# Side-chain preferences at the interface between a minibinder and a BrnT family toxin

The surface that the binder covered on its target, a bacterial BrnT family toxin, consisted of β-strands bearing aromatic and aliphatic side chains, bordered by a helical segment and an acidic loop. The 68-residue starting design met it with an N-terminal loop and its first helix.

Target sequence: MRYDFEWDPVKAKQNLRKHTISFQRAATIFRDPYMVSIFDEEHDETEERWVTIGIDEHHILLVVSHTFRQYSETTCTIRIISARKATTRERKQYEEGNS

Starting binder sequence: RSWGMPPLSGISDRYLPQLLAMVRYKLEQFGNKKAVRELIDALRENFDSFSDEQKKMATDFIERYENQ

Structure prediction before any mutation:
Amino acid sequence: MRYDFEWDPVKAKQNLRKHTISFQRAATIFRDPYMVSIFDEEHDETEERWVTIGIDEHHILLVVSHTFRQYSETTCTIRIISARKATTRERKQYEEGNS
Amino acid sequence: RSWGMPPLSGISDRYLPQLLAMVRYKLEQFGNKKAVRELIDALRENFDSFSDEQKKMATDFIERYENQ
């Protein structure tokens, strides 16, 4: 199974300006074996969105909004929509979910 | 916000295959057998409420992964 990352360059630039997190950096949380993913209930039925919390390559906990879609039997794509640092409350939830 | 596996009650035909793919990702990348077992238990618990398409997806997943 191949796992590809993609994103809108305009959104990537906006996110870097707003949150100081590049989408290249955000993608690294998907290497965290303890990452936790849930549906993002804020979006309607036309586009399924996920929110994933996980540790990035710099050991900082991030919250990343994304899609997760299988194109074929051998290819899945993760489209990153936004990324930010986790709050203290979210860090507690991440730690409790993995204990 | 509650972090964990989403409830399967009333899950749409669009969301179920992506949930299956996400759990498959966690198994393939990290050997996360717990995520697979939790999903299989939830699929079994909700099987009778699934559409025919959802039943096929659930059956195929269970048959492929239940020995994890």

All structures and outcomes were obtained by computation, and none was measured experimentally. Each variant introduced substitutions into the parent, meaning the best binder design at that point.

## 1. Arg24→Lys

When Arg24→Lys was tried in the first helix, predicted binding held steady. Arginine had donated a hydrogen bond to target Gln70, whereas lysine only grazed that residue and target Tyr3. The bond apparently contributed little, at least with the positive charge conserved, and the parent was retained.

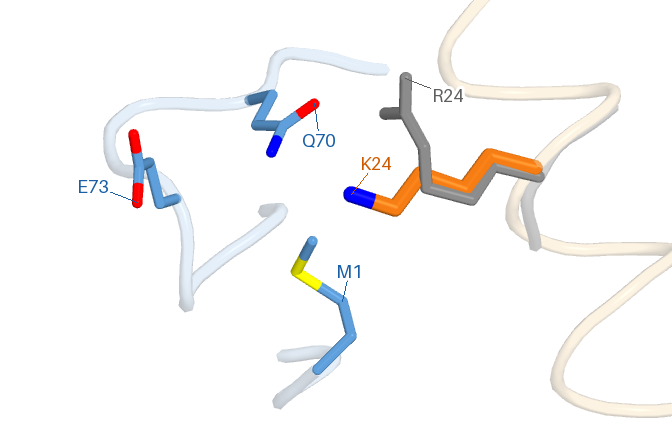
Arg24→Lys near target Met1, Gln70 and Glu73, with the old side chain in gray, the new one in orange and target residues in blue. Throughout, dashed lines are the polar contacts of just the one model drawn; the text goes by what most predictions agree on, which may be fewer bonds.

## 2. Tyr15→Arg

Against the parent, Tyr15→Arg was predicted to yield a far better binder. Like tyrosine, arginine at this first-helix position lay against target Phe39 and Glu48, but it added a hydrogen bond to the backbone of target Arg49. Its positive charge probably also suited the neighbouring acidic loop. Although binder Leu19 and Arg24 lost their respective contacts with target Trp50 and Gln70, this variant became the parent.

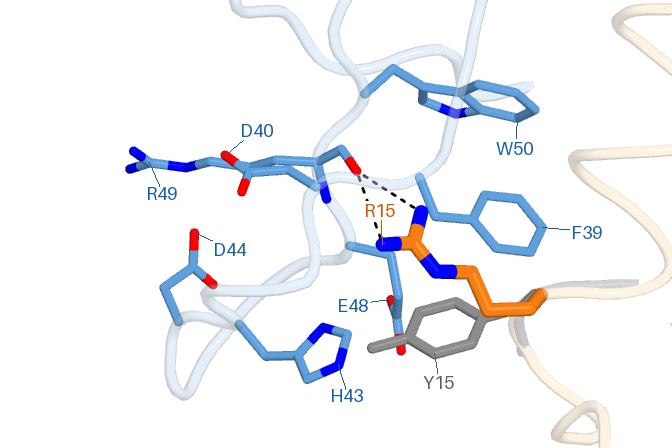
Tyr15→Arg among target Phe39, Asp40, Asp44, Glu48 and Arg49.

## 3. Met22→Val

Given Met22→Val, modelled binding dropped. Methionine had extended from the first helix to target Ser37, Trp50 and Phe68, while valine reached only the aromatic pair. Binder Gln18 gained hydrogen bonds, but Tyr25, Glu28 and Gln29 further along the helix lost contacts. A short, β-branched side chain plausibly filled the site less well and was less suited to a helix.

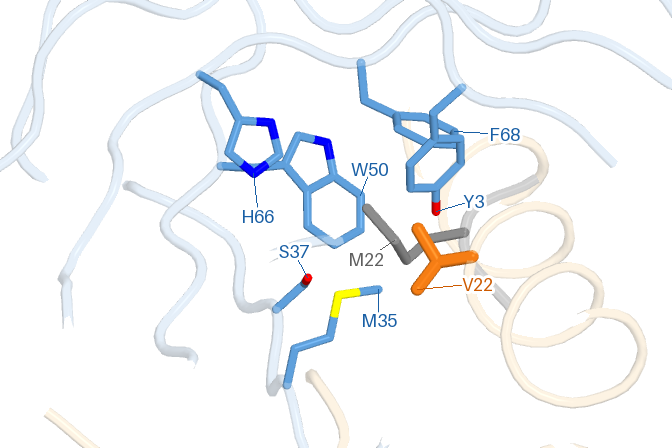
Met22→Val facing target Met35, Ser37, Trp50 and Phe68.

## 4. Tyr25→Arg

Versus the parent, the Tyr25→Arg variant was expected to be much the weaker binder. The tyrosine, on the first helix, had nestled among target Tyr3, Met35 and Phe68 and hydrogen-bonded to the backbone of target Phe30. Arginine kept only the Tyr3 contact, suggesting that a flexible, charged chain could not replace a ring in this largely hydrophobic site.

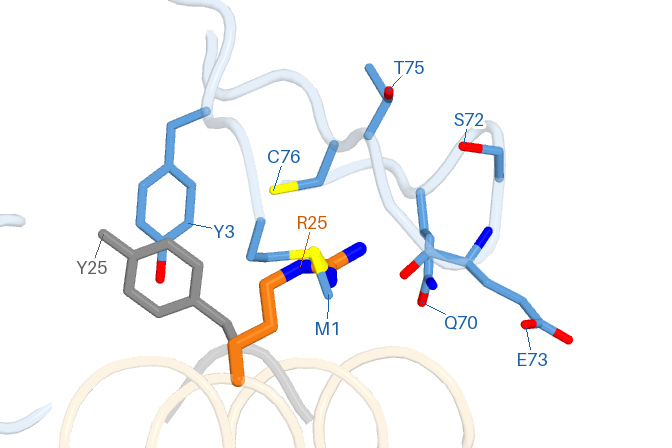
Tyr25→Arg with target Met1, Tyr3, Gln70 and Cys76.

## 5. Trp3→His

Trp3→His was tried in the N-terminal loop, and binding fell according to the model. Tryptophan had rested on target Val36, Ile38, Val51, Thr52 and Ile53 and hydrogen-bonded to target Gln93. Histidine lay instead against target Glu96 and Gly97, and binder Arg1 also lost its packing. The smaller, more polar ring seemed unable to hold the loop on this hydrophobic patch.

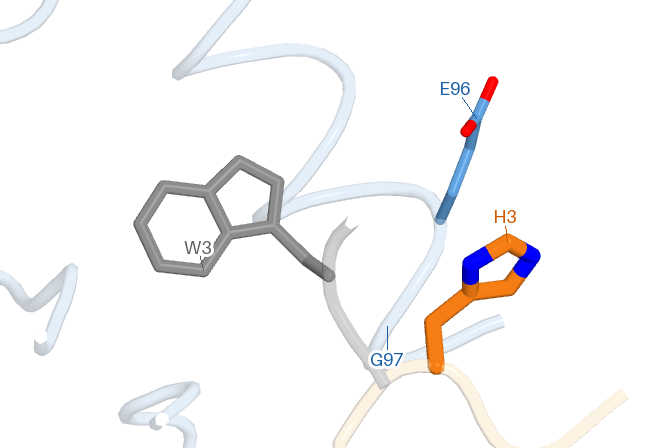
Trp3→His near target Glu96 and Gly97, with the old binder superposed on the new pose.

## 6. Arg1→Trp and Arg15→Phe

Together, Arg1→Trp and Arg15→Phe were predicted to leave a far poorer binder. Trp1 still covered target Ile38 and Val51, but its backbone no longer bonded to target Gln93. Phe15 touched target Phe39, Glu48 and Trp50, yet offered neither a charge nor the hydrogen bond to target Arg49. The result agreed with the earlier preference for arginine over an aromatic ring at position 15, although either substitution could have contributed.

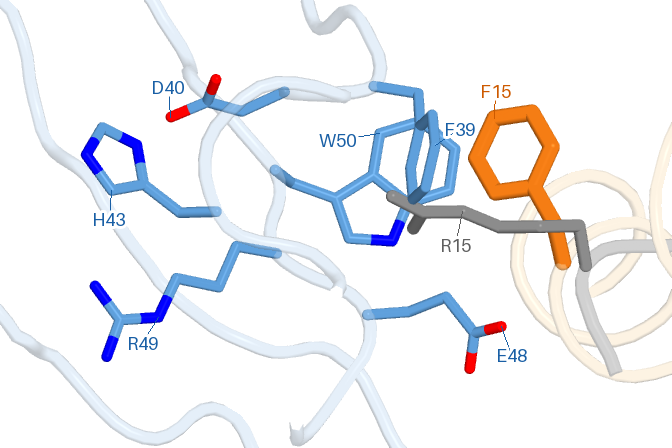
Arg15→Phe beside target Phe39, Glu48, Arg49 and Trp50.

## 7. Pro6→Phe and Arg15→Gln

With Pro6→Phe and Arg15→Gln, computed binding dropped sharply. Proline in the binder's loop had leaned on target Phe39, whereas phenylalanine found no lasting partner. Gln15 stayed against target Phe39 and Glu48 without bonding to the Arg49 backbone, and binder Ile11 parted from Phe39. Disturbed loop packing and the loss of charge were both plausible causes, and they could not be separated.

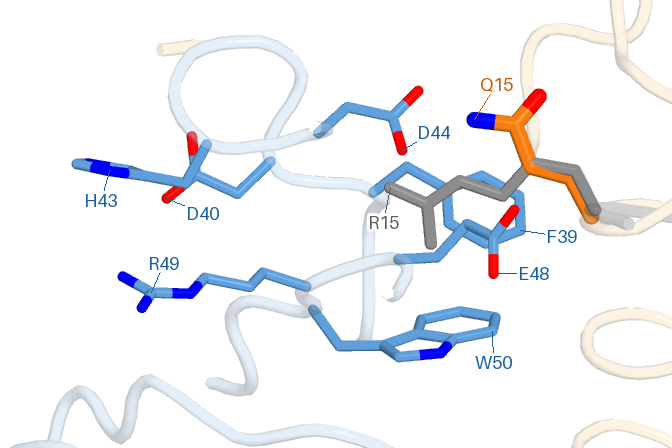
Arg15→Gln with target Phe39, Asp44, Glu48 and Arg49.

## 8. Arg14→Glu and Glu28→Asp

The variant combining Arg14→Glu and Glu28→Asp, both in the first helix, was modelled as far weaker than the parent. Arg14 had formed a salt bridge with target Glu48, and glutamate put a like charge in its place. Asp28 preserved the hydrogen bond to target Tyr3. Electrostatic repulsion was therefore the likelier explanation, though neither substitution was tested alone.

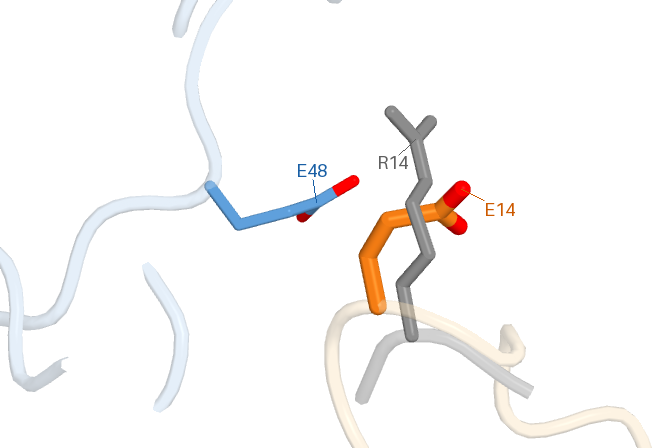
Arg14→Glu next to target Glu48.

## 9. Gly4→Ser and Glu38→Gln

When Gly4→Ser and Glu38→Gln were tried, predicted binding declined. Loop position 4 only brushed target Val36, Ser37 and Ile38 with either residue, and position 38, in the binder's second helix, made no persistent contact before or after. The contacts did not account for the decline.

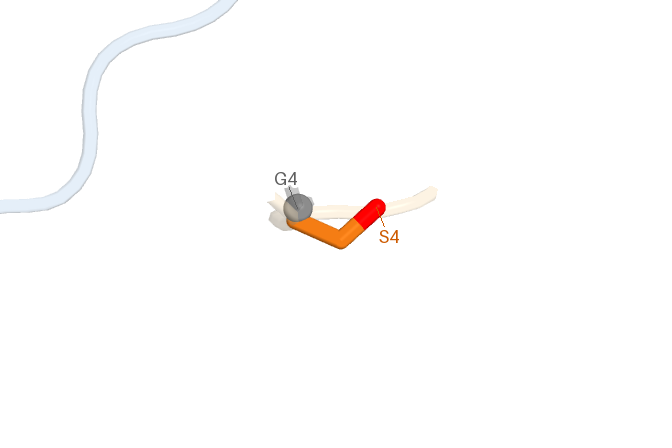
Gly4→Ser, with no target residue near enough to be drawn.

## 10. Gln29→Asp and Phe30→Ser

Relative to the parent, Gln29→Asp with Phe30→Ser was predicted to give a much poorer binder. Binder Phe30, on the first helix, had covered target Arg31, Asp32, Pro33 and Met35, which serine scarcely reached. Asp29 kept the contact with target Tyr3 and added target Met1, while binder Arg14 lost its salt bridge. Removal of the ring may have been costly, but its effect was confounded with that of the new carboxylate.

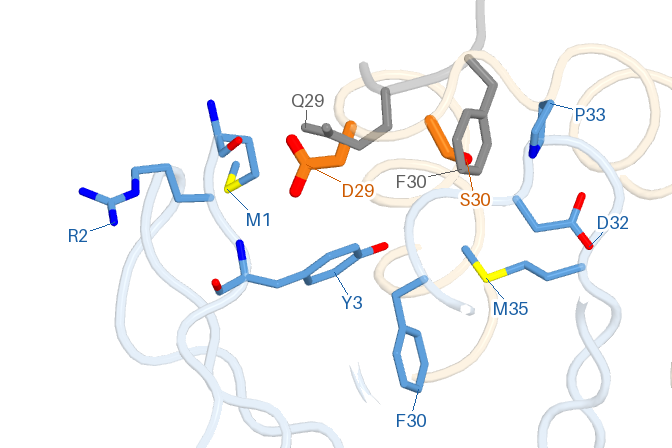
Phe30→Ser and Gln29→Asp opposite target Met1, Tyr3, Asp32, Pro33 and Met35.

## 11. Arg1→Gln

Given Arg1→Gln at the N-terminus, modelled binding weakened. Arginine had lain across target Ile38 and Val51, with its backbone bonded to target Gln93, whereas glutamine made only glancing contact with Ile38 and Gln93. In this pose, arginine appeared to help seat the end of the loop.

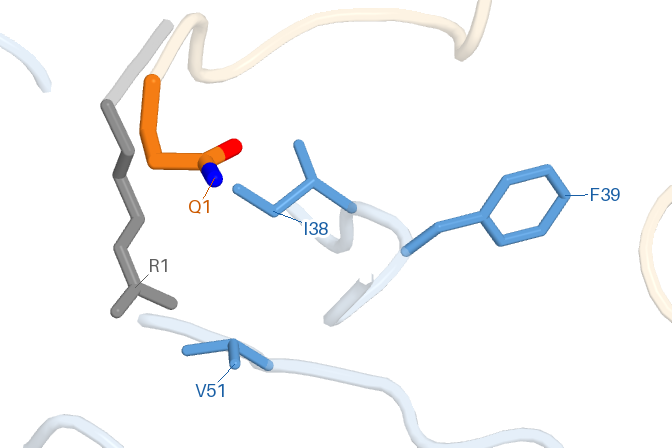
Arg1→Gln near target Ile38, Phe39 and Val51.

## 12. Trp3→Phe

Compared with the parent, the Trp3→Phe variant was expected to bind far more weakly. Of tryptophan's extensive packing, only a marginal contact with target Val36 survived, and phenylalanine had no ring NH to offer target Gln93. Together with the histidine result, this suggested that aromaticity alone was insufficient and that the pose depended on the size and shape of the indole.

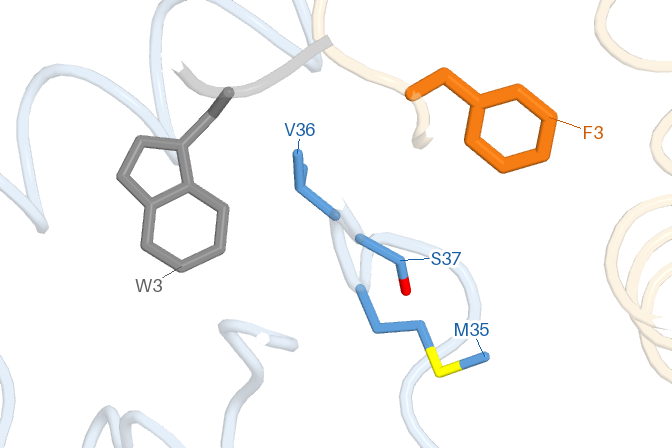
Trp3→Phe by target Met35, Val36 and Ser37, with the old binder superposed on the new pose.

## 13. Met22→Trp

Met22→Trp was tried, and binding dropped in the model. Tryptophan retained methionine's partners, reached target Phe30 and Met35, and hydrogen-bonded to target Ser37. However, binder Gln18, Tyr25 and Lys26 lost their packing against target Trp50, Phe68 and Met35, respectively. The bulky ring probably gained its contacts at its neighbours' expense. Since valine had also fared worse, the site seemed to favor a flexible side chain of intermediate size.

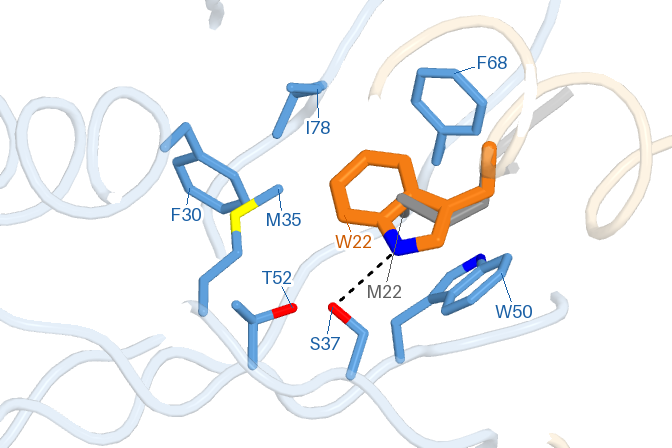
Met22→Trp among target Phe30, Met35, Ser37, Trp50 and Phe68.

## 14. Gly4→Lys and Gln18→Ser

Against the parent, Gly4→Lys with Gln18→Ser was predicted to produce a better binder. On the first helix, Gln18 had rested against target Trp50; serine hydrogen-bonded to that residue and to the backbone of target Phe68, and touched target Glu48. Lys4 made no stable contact.

The pose also shifted. Binder Arg15 gained a salt bridge with target Glu41, and binder Arg14 met target Glu47, while Arg1 and Trp3 in the binder's loop lost hydrophobic contacts. The smaller serine may have let the helix settle more favorably, although a contribution from lysine could not be excluded. Both substitutions were carried forward in the new parent.

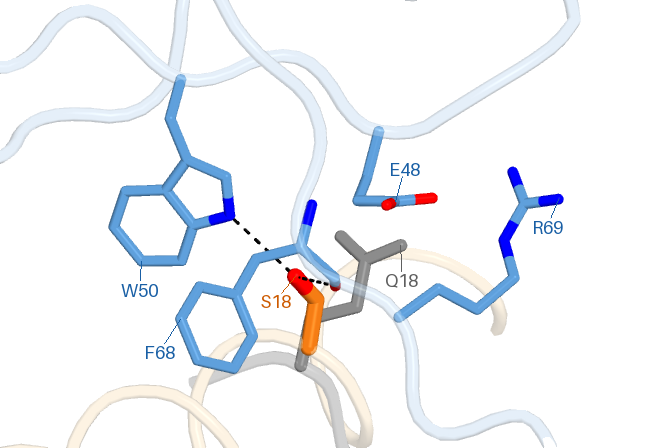
Gln18→Ser with target Glu48, Trp50, Phe68 and Arg69.

## 15. Leu19→Val and Ala21→Leu

With Leu19→Val and Ala21→Leu in the first helix, computed binding fell. Position 19 exchanged target Phe39 for Trp50, while Leu21 extended beyond target Phe68 to Arg69, Gln70 and Cys76. The wider coverage brought no net benefit, perhaps because valine relinquished Phe39 and has a lower helical propensity than leucine.

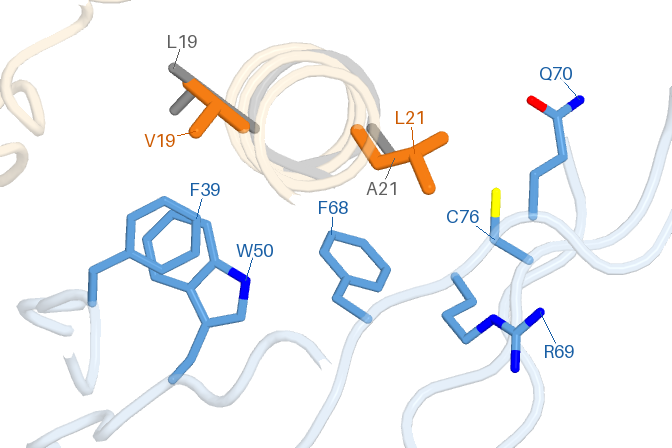
Ala21→Leu and Leu19→Val facing target Phe39, Trp50, Phe68, Gln70 and Cys76.

## 16. Ser2→Asn and Ala21→Leu

Versus the parent, the variant with Ser2→Asn and Ala21→Leu was predicted to bind about equally well. Leu21 again reached target Phe68, Arg69, Gln70 and Cys76, and loop position 2 lost only a faint contact with target Val36. Leucine thus appeared tolerated, which pointed indirectly to Val19 as the liability in the preceding variant. The parent was kept.

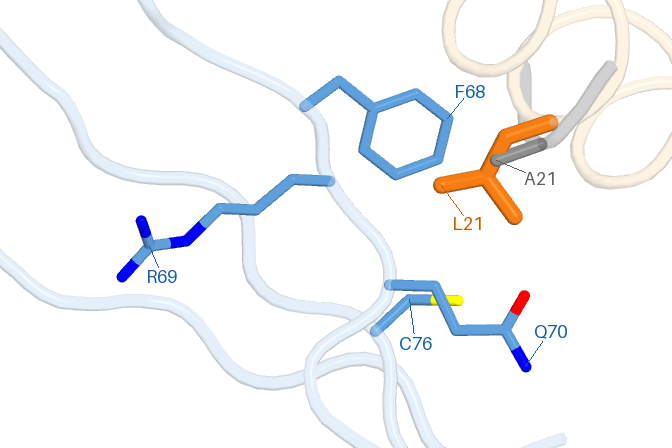
Ala21→Leu beside target Phe68, Arg69, Gln70 and Cys76.

## 17. Arg1→Gln and Ser2→Asn

When Arg1→Gln and Ser2→Asn were tried together, modelled binding stayed level. Neither residue at position 1 engaged the target consistently, and Asn2 merely skimmed target Gly97 and Ser99. Arg1→Gln had been unfavorable earlier, but in the shifted pose arginine presumably had little left to lose. Neither substitution was adopted.

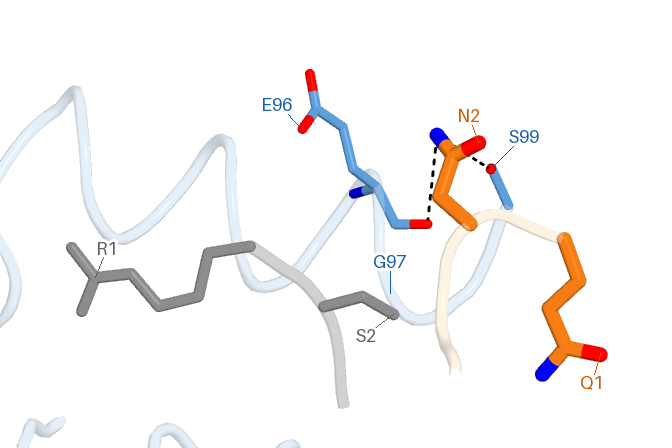
Ser2→Asn and Arg1→Gln near target Glu96, Gly97 and Ser99, with the old binder superposed on the new pose.

## The resulting design and the target's preferences

The best design overall was variant 14, which carried Gly4→Lys, Tyr15→Arg and Gln18→Ser. It was predicted to bind far better than the starting design, and its interface was modelled with confidence.

Final binder sequence: RSWKMPPLSGISDRRLPSLLAMVRYKLEQFGNKKAVRELIDALRENFDSFSDEQKKMATDFIERYENQ

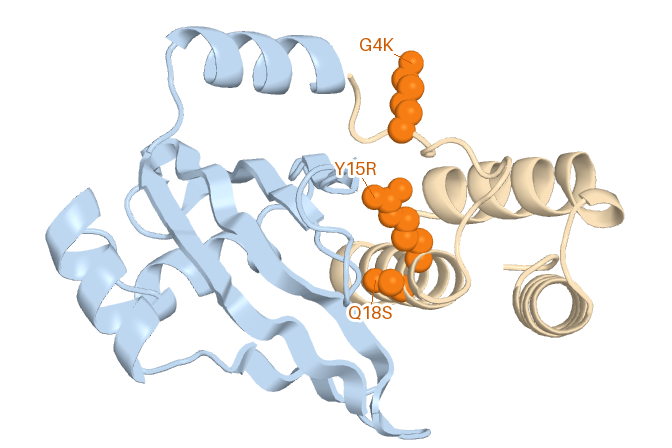
The whole final complex, with the target in pale blue, the binder in pale orange and the side chains that differ from the start as orange spheres.

The predictions favored a binder whose first helix carried the interface, beginning with positive charge beside the acidic loop. Binder Arg14 formed a salt bridge with target Asp44, and binder Arg15 with target Glu41 and Asp44. Over the strands, the favored design had a small hydrogen-bonding serine at position 18 (introduced together with Lys4), leucine at 19 against target Phe39, and flexible methionine at 22 against target Trp50 and Phe68. Further along it had aromatic rings: tyrosine at 25, combining packing with a hydrogen bond to the target backbone, and, on the evidence of a paired substitution, phenylalanine at 30 over target Arg31 to Pro33.

Binder positions 21 and 24 appeared more permissive. Arg1 and Trp3 mattered in the earlier pose but lay outside the final interface. The predictions argued against acidic or neutral replacements for the arginines facing the acidic loop, against a shorter or bulkier residue at position 22, and against removing the rings at 25 and 30. Overall, they favored side chains that matched the local charge and fitted their sites without displacing neighbouring contacts.